# Side-chain swaps in a nanobody against a Ralstonia single-stranded DNA-binding protein

The surface that this nanobody covers on the single-stranded DNA-binding protein of Ralstonia has two parts. One is a set of β-strands bearing small polar and aliphatic side chains. The other is a loop and short helix near the C-terminus, rich in aspartate and dotted with phenylalanine.

Target sequence: MIDVLIAGTVSNEPRERLGDDGRPRARVNLTALDGSGKVQLISCTSGNPEARRALTRLHVGDSVAISGRATLHVYQRREDATRAAILRVSVNRVLTQRGDDDFDDFE

Starting nanobody: QLQLVESGGGLVQAGGSMRLSCAASGFILILKMGWHRQAPGKQRELVAKIFLSTAYYDDSVKGRFTISRDNTKNTVYLQMNSLKVEDTAVYYCAALQLTPDGLGIYWGQGTQVTVSS

A model of the two together, with the target as the first chain:
């Protein structure tokens, strides 16, 4: 079980697709700095309907934080056959500057 | 455990400047930090907040106040310039933490800012 908290930047426009189970899922990529300061690509898919709605409101360049469950996907690049990895996250919760939290609320 | 400690408040003349600091301890990951204020007889209101590197300001302080954050110290600052008597209030630091269990909002004890004419 890999549970993650990731703070990053939205790198593409969100898309909605039907999953294999016929339910809508939102997909979006983020970039984030790892512990060495290297930029990493994070592939995000909604893990529930609230996460789907939150992800679909994102735009390229938005600052975002997510929580979810991650898998590491390893693949070979076509252009040079080198191996690469991407972190795939099933997103549980999304936070933004204007997100659904009580920080701004006075009442 | 989890603490937010404000400092820097006090008495200042109108037109003056003051810098508030808020140090956070015991937190794992703080996503938002910011300042609210409450004047006597009024409701508490958001003054400024910072999410990662993006700042937001209430219209009443825009252009006069600047929020900044030192992530290496988990500390947020509020630089207040061109202070007005209307800025007199108790200023509260707030932080939003995301944990695997959910969101938590935490408040400091507050620091008094008094602007005299």
């Amino acid at each position: 079980m890999i549970d993650v908290l990731i703070a990053g930047t939205v790198s593409n426009e969100p898309r909605e697709r039907l999953g294999d189970d016929g339910r809508p899922r939102a997909r979006v990529n983020l970039t984030a700095l790892d512990g060495s300061g290297k930029v990493q690509l994070i592939s995000c898919t909604s893990g529930n309907p609230e996460a789907r709605r939150a992800l679909t409101r994102l735009h390229v360049g938005d600052s975002v934080a997510i929580s979810g469950r991650a898998t590491l996907h390893v693949y070979q690049r076509r252009e040079d056959a080198t191996r690469a990895a991407i972190l795939r996250v099933s997103v549980n919760r999304v936070l933004t500057q204007r997100g659904d939290d009580d920080f701004d609320d006075f009442e | 455990q989890l603490q937010l400690v404000e400092s820097g408040g006090g008495l200042v003349q109108a037109g003056g400047s003051m810098r508030l600091s808020c140090a956070a301890s015991g937190f794992i990951l703080i996503l938002k930090m910011g300042w609210h204020r409450q004047a006597p007889g009024k409701q508490r209101e958001l003054v400024a907040k910072i999410f990662l590197s993006t700042a937001y300001y209430d219209d009443s302080v825009k252009g006069r106040f600047t929020i900044s954050r030192d992530n290496t110290k988990n500390t947020v600052y509020l630089q207040m310039n061109s202070l007005k008597v209307e800025d007199t209030a108790v200023y509260y630091c707030a932080a939003l933490q995301l944990t695997p269990d959910g969101l938590g909002i935490y408040w400091g004890q507050g620091t008094q800012v008094t602007v005299s004419s």

All structures here are models, and the effects on binding are computed estimates that no experiment has checked. Residues are numbered sequentially along each chain, without an antibody numbering scheme. Every swap is made in the binder, and each variant is compared with the parent sequence, the best design up to that point.

## 1. P100V+I105R

Both swaps lie in CDR3, the third binding loop. The starting design cannot be placed reliably on the target, so the partners of its P100 and I105 are unknown.

The modelled interface improves, and this variant becomes the parent sequence. V100 rests against target L5, while R105 lies against target F106 and hydrogen-bonds to the backbone of target D102. The loop now engages both parts of the site, though either swap could account for the gain.

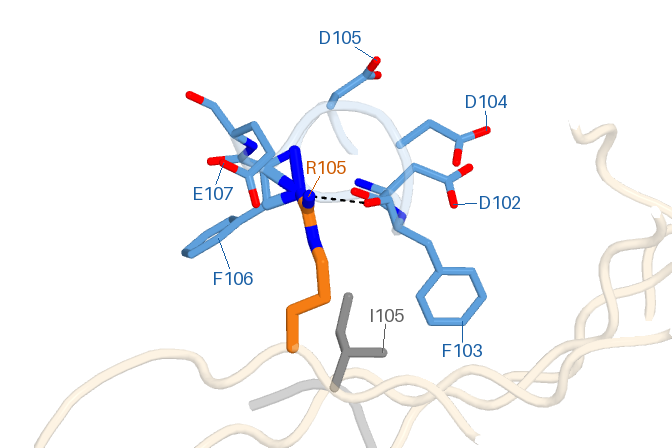
The I105R swap, with the old side chain in gray, the new one in orange and target residues, including D102 and F106, in blue. Only one of the repeated predictions is pictured each time, with dashes for its possible hydrogen bonds; a bond that most other predictions lack is treated as absent in the text.

## 2. K32Y

K32, in CDR1, lies against target L95, Q97 and F103 and hydrogen-bonds to the target backbone at T96 and Q97.

With tyrosine here, the modelled interface deteriorates sharply, and no dependable binding mode remains. A rigid ring probably cannot follow the path by which a flexible lysine reaches the backbone.

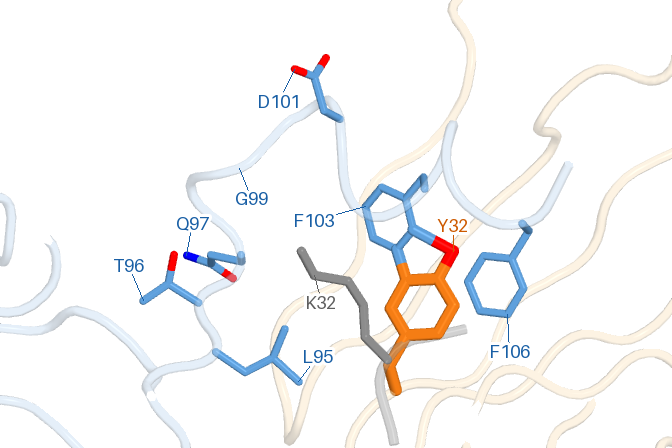
K32Y beside target L95, T96, Q97 and F103.

## 3. R105M

Methionine replaces the CDR3 arginine that touches target F106 and the backbone of target D102.

The modelled interface improves, so M105 is carried forward. It packs against target F103, as does binder L46, and binder H36 gains a hydrogen bond to that residue's backbone. Binder K32 forms a salt bridge with target D101, while binder K49 and L96 let go of target D102. A flexible nonpolar side chain appears to help gather the binder around the phenylalanine.

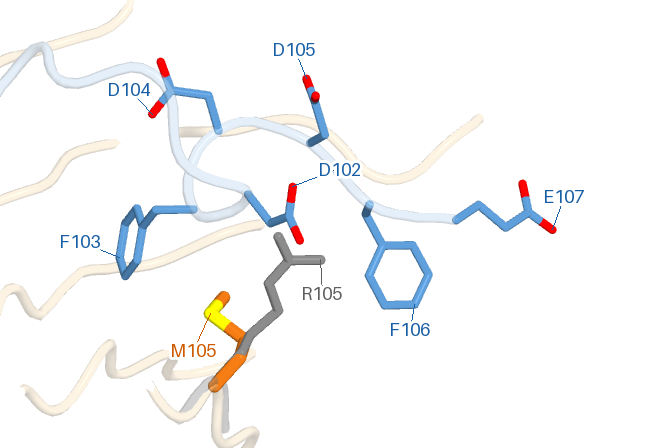
R105M with target D102, F103 and F106.

## 4. K32L

Leucine takes the place of K32, which now pairs with target D101 in addition to its packing and backbone hydrogen bonds.

The result is a large deterioration of the modelled interface. L32 still touches target L95 and F103, but the hydrogen bonds and salt bridge vanish. Nonpolar contact alone seems a poor substitute for lysine's charged tip.

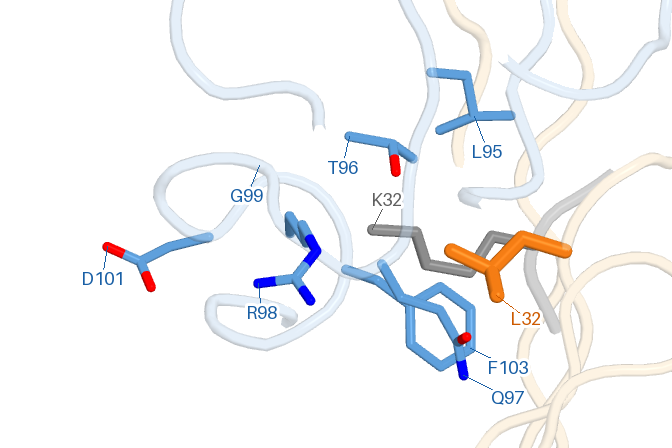
K32L among target L95, Q97, D101 and F103.

## 5. I50Q+T99H

I50 in CDR2 only grazes target Q97, and T99 in CDR3 makes similarly faint contact with target L5 and S67.

Under this pair of swaps the modelled interface deteriorates markedly. The new side chains remain peripheral, but packing shifts nearby: binder I30 loses target A65, binder L98 and L103 lose target L95, and binder L31 picks up both. The harm may be indirect, through altered loop shape, and cannot be assigned to either swap.

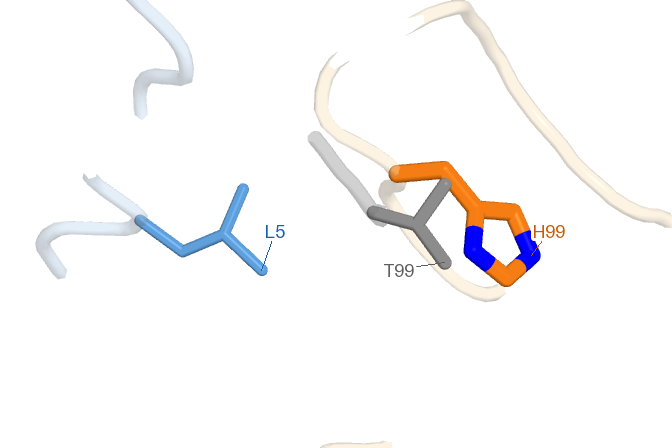
T99H and target L5.

## 6. F51N

The CDR2 residue F51 spans target S63, V64 and A65 on one side and target L95, T96 and Q97 on the other. Here it becomes asparagine.

The modelled interface deteriorates severely, leaving the binder's position uncertain. A small polar amide presumably cannot cover the broad patch that the ring bridges.

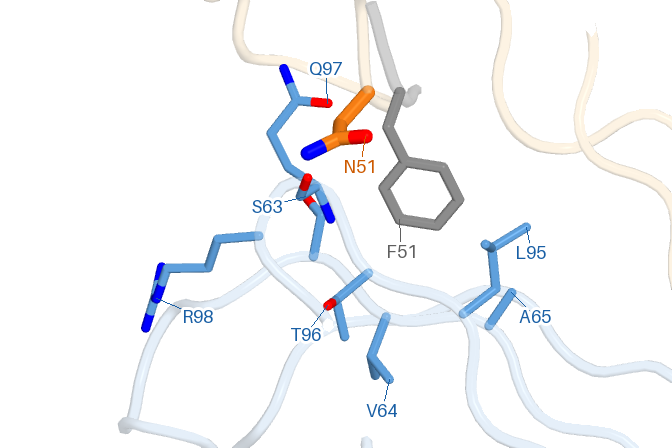
F51N, laid onto the parent's pose, with target S63 to A65 and L95 to R98.

## 7. G34P

This variant puts proline at G34, a CDR1 position in marginal contact with target F103.

A steep deterioration of the modelled interface follows. P34 has no persistent target partner, and binder K32 and K49 both lose their packing against target F103. Proline restricts the backbone and removes an amide hydrogen, which may distort the support for those lysines.

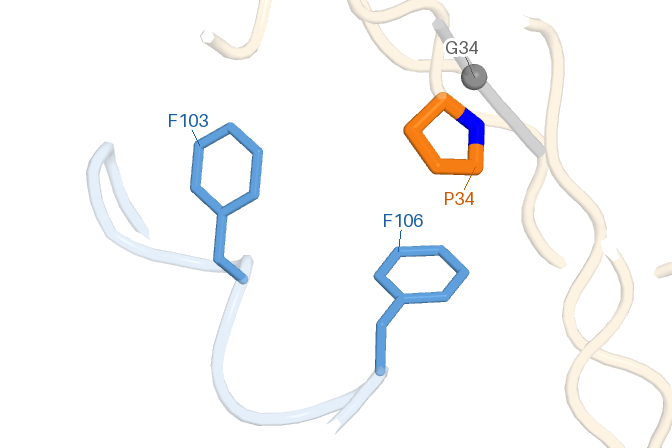
G34P with target F103 and F106.

## 8. I30Y+T99H

I30 in CDR1 sits against target L5 and A65. Its swap to tyrosine comes with histidine at T99, which skims target L5 and S67.

The modelled interface deteriorates greatly, and the binder finds no convincing placement. Tyrosine may be too bulky for this spot on the strands. However, T99H also appears in variant 5 and could contribute to both results.

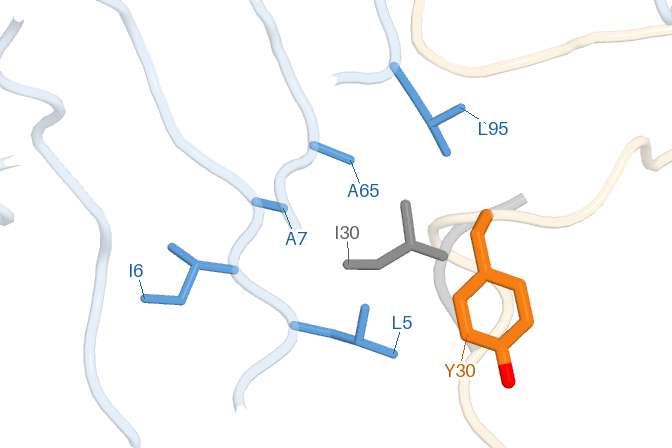
I30Y near target L5, A65 and L95.

## 9. Y56K

Y56, in CDR2, brushes target Q97 and is exchanged for lysine.

The modelled interface is essentially unchanged, and the parent sequence keeps its tyrosine. K56 touches target Q97 just as lightly. That such different side chains perform alike suggests that this position contributes little.

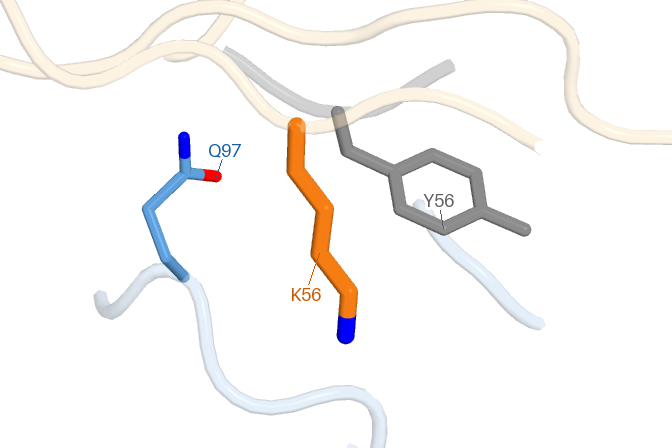
Y56K beside target Q97.

## 10. K32L+F51L

Leucine replaces both K32, with its polar links to the target loop, and F51, which bridges that loop and the strands.

The modelled interface deteriorates. L32 retains only nonpolar contacts with target L95 and F103, and L51 reaches just target V64 and T96. Elsewhere, binder I30, L52 and T54 find new partners in target I6, G8 and S63, respectively. The loss is smaller than with K32L alone, so F51L may allow a partly compensating adjustment, although that need not hold when lysine is present.

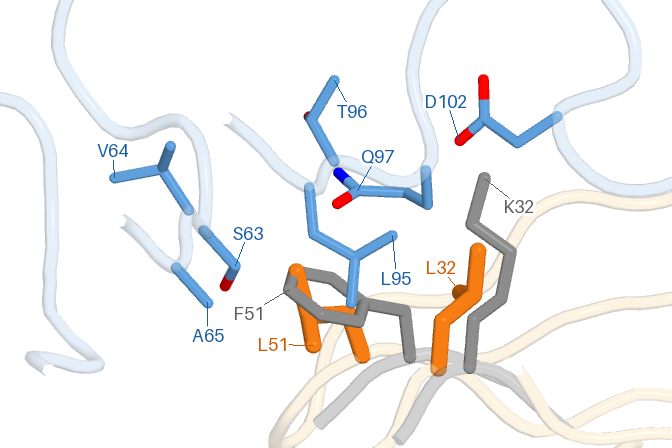
K32L+F51L with target V64, L95, T96 and Q97.

## 11. L52V

L52 in CDR2 contacts A7 and S63 on the target's strands. Valine is shorter and branches closer to the backbone.

This swap improves the modelled interface and joins the parent sequence. V52 keeps only target S63, and binder F51 loses its contact with target A65. The contacts do not explain the gain; perhaps the compact side chain is easier to accommodate.

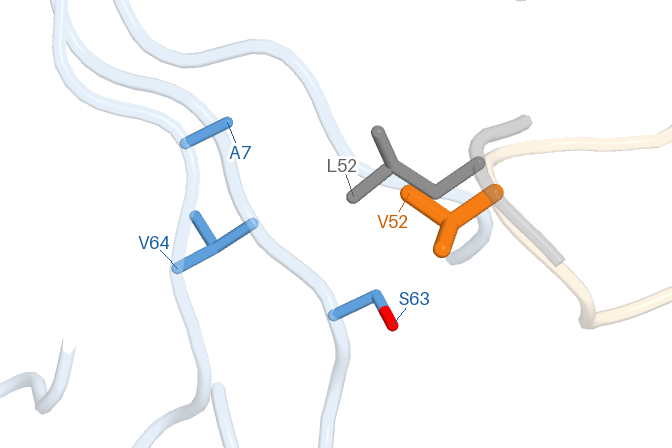
L52V with target A7, S63 and V64.

## 12. I50V

Valine trims one carbon from I50, the CDR2 residue at the fringe of target Q97.

The modelled interface deteriorates substantially, and V50 makes no lasting contact with the target. So faint a lost contact hardly explains the result. Isoleucine may instead support the shape of CDR2, which would also fit variant 5.

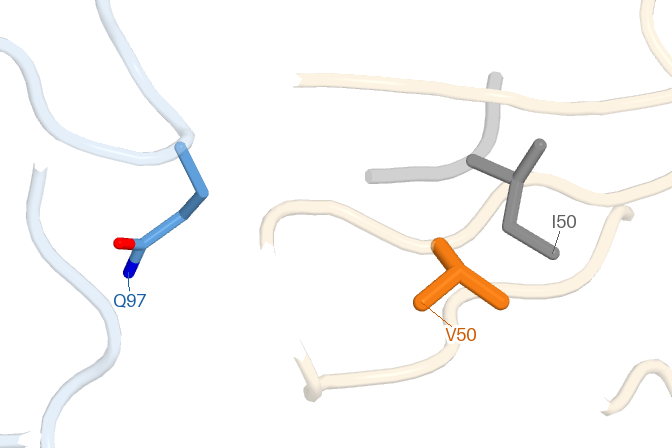
I50V and target Q97.

## 13. K32M+L96I

K32 in CDR1 and L96 in CDR3 both meet target L95, D101 and F103, and the lysine also reaches target T96 and Q97. They become methionine and isoleucine.

The modelled interface deteriorates strongly, and the binder shifts on the target. Both new side chains lie against target F103 and F106, while binder H36 loses its hold on target F103. The missing lysine charge is a plausible cause, but L96I may share responsibility.

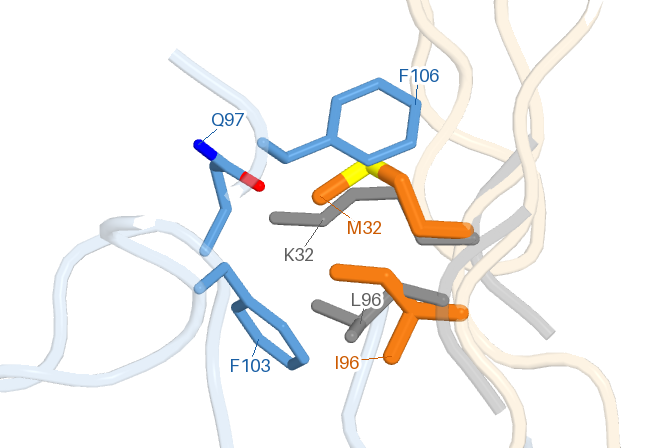
K32M+L96I, with the parent laid onto the new pose, beside target Q97, F103 and F106.

## 14. K32W+A94H

Tryptophan replaces K32 at the target loop, and histidine replaces A94 in CDR3. Both original side chains touch target F103.

Deterioration of the modelled interface is severe, with no trustworthy arrangement of the complex. The rings may crowd the space for the target phenylalanine, and tryptophan cannot form lysine's salt bridge. Their separate effects are unresolved.

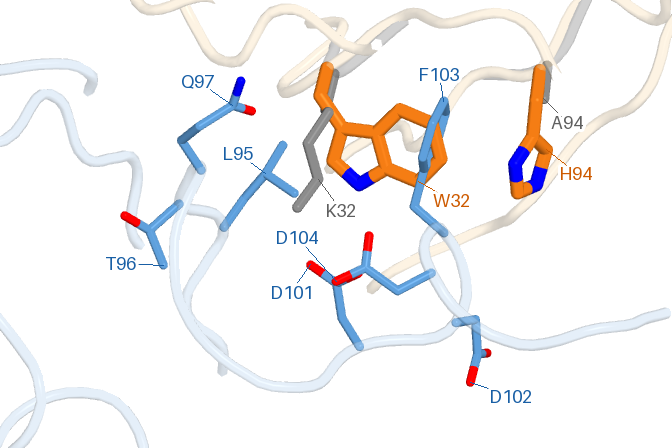
K32W+A94H, laid onto the parent's pose, with target L95, D101 and F103.

## 15. L98F

L98 in CDR3 lies across the target's strands, touching L5, A65, I66, S67 and L95 there. Phenylalanine is also hydrophobic, but larger and flatter.

The modelled interface deteriorates considerably. F98 keeps most of these partners but loses target L95. Binder K32 also loses that residue, along with its hydrogen bond to target T96, and binder I30 leaves target L5. The ring seems to displace its neighbors, suggesting that shape matters here as well as hydrophobicity.

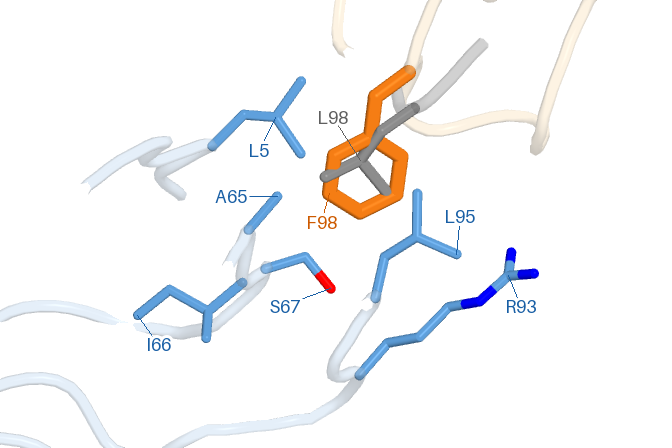
L98F among target L5, A65, S67 and L95.

## 16. F51W+L98V

This variant enlarges F51, which covers target S63, V64 and L95 to Q97, and shortens L98, which covers the adjoining patch around target A65.

The modelled interface deteriorates drastically, and the binder can no longer be positioned with confidence. Tryptophan may overfill one site, valine may fall short of the other, or both.

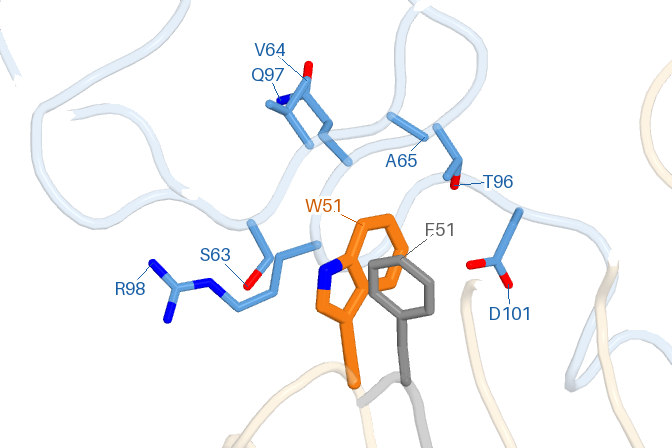
F51W near target S63, V64, T96 and Q97.

## 17. M33W+K49N

M33 in CDR1 scarcely reaches target F103. K49 in CDR2 hydrogen-bonds with target Q97, lies against target Q97 and F103, and forms a salt bridge with target D104.

With both swapped, the modelled interface deteriorates sharply. W33 stays marginal, while N49 hydrogen-bonds to target Q97 and D104 but lacks the salt bridge and packing. Binder K32 switches from target D101 to D102, and binder L46 loses target F103. Losing lysine's length and charge probably matters, though the bulk of W33 could also disturb the site.

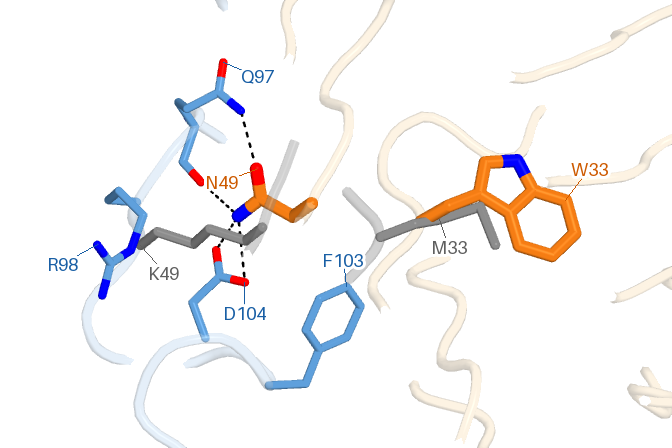
M33W+K49N with target Q97, F103 and D104.

## The resulting design and what the target favors

The best design is variant 11, which carries L52V+P100V+I105M relative to the start. Its modelled interface is greatly improved over the starting one and is predicted with moderate confidence.

Final nanobody: QLQLVESGGGLVQAGGSMRLSCAASGFILILKMGWHRQAPGKQRELVAKIFVSTAYYDDSVKGRFTISRDNTKNTVYLQMNSLKVEDTAVYYCAALQLTVDGLGMYWGQGTQVTVSS

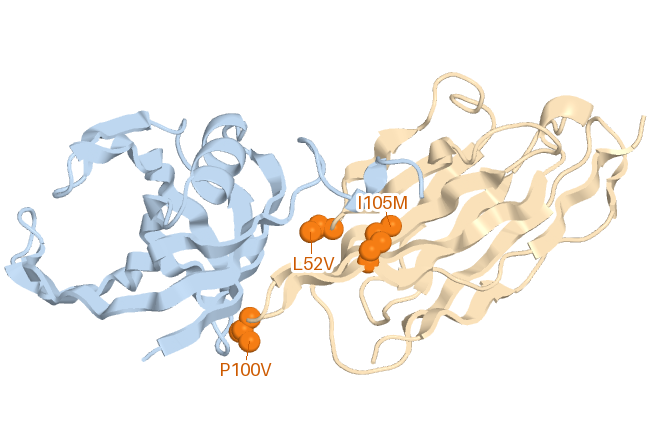
The whole final complex, with the target in pale blue, the binder in pale orange and binder V52, V100 and M105 as orange spheres.

Facing the acidic tail, the predictions favor lysines at binder positions 32 and 49, which pair with target D101 and D104 and hydrogen-bond to the preceding loop. The evidence is firmest for K32, since K49 changes only alongside another swap. Around target F103, they favor a largely nonpolar enclosure that includes binder H36, L46, A94, L96 and M105, with methionine preferred to arginine at 105.

On the strands, the models favor hydrophobic side chains of matched size in the binder: phenylalanine at 51, leucine at 98 and valine at 52, accompanied by I30, V100 and L103. Binder position 56 accepts either tyrosine or lysine.

The predictions argue against uncharged replacements for binder K32, a small polar residue at 51 and an aromatic ring at 98. They also favor keeping binder G34 and I50, where proline and valine, respectively, are costly even though these positions hardly meet the target.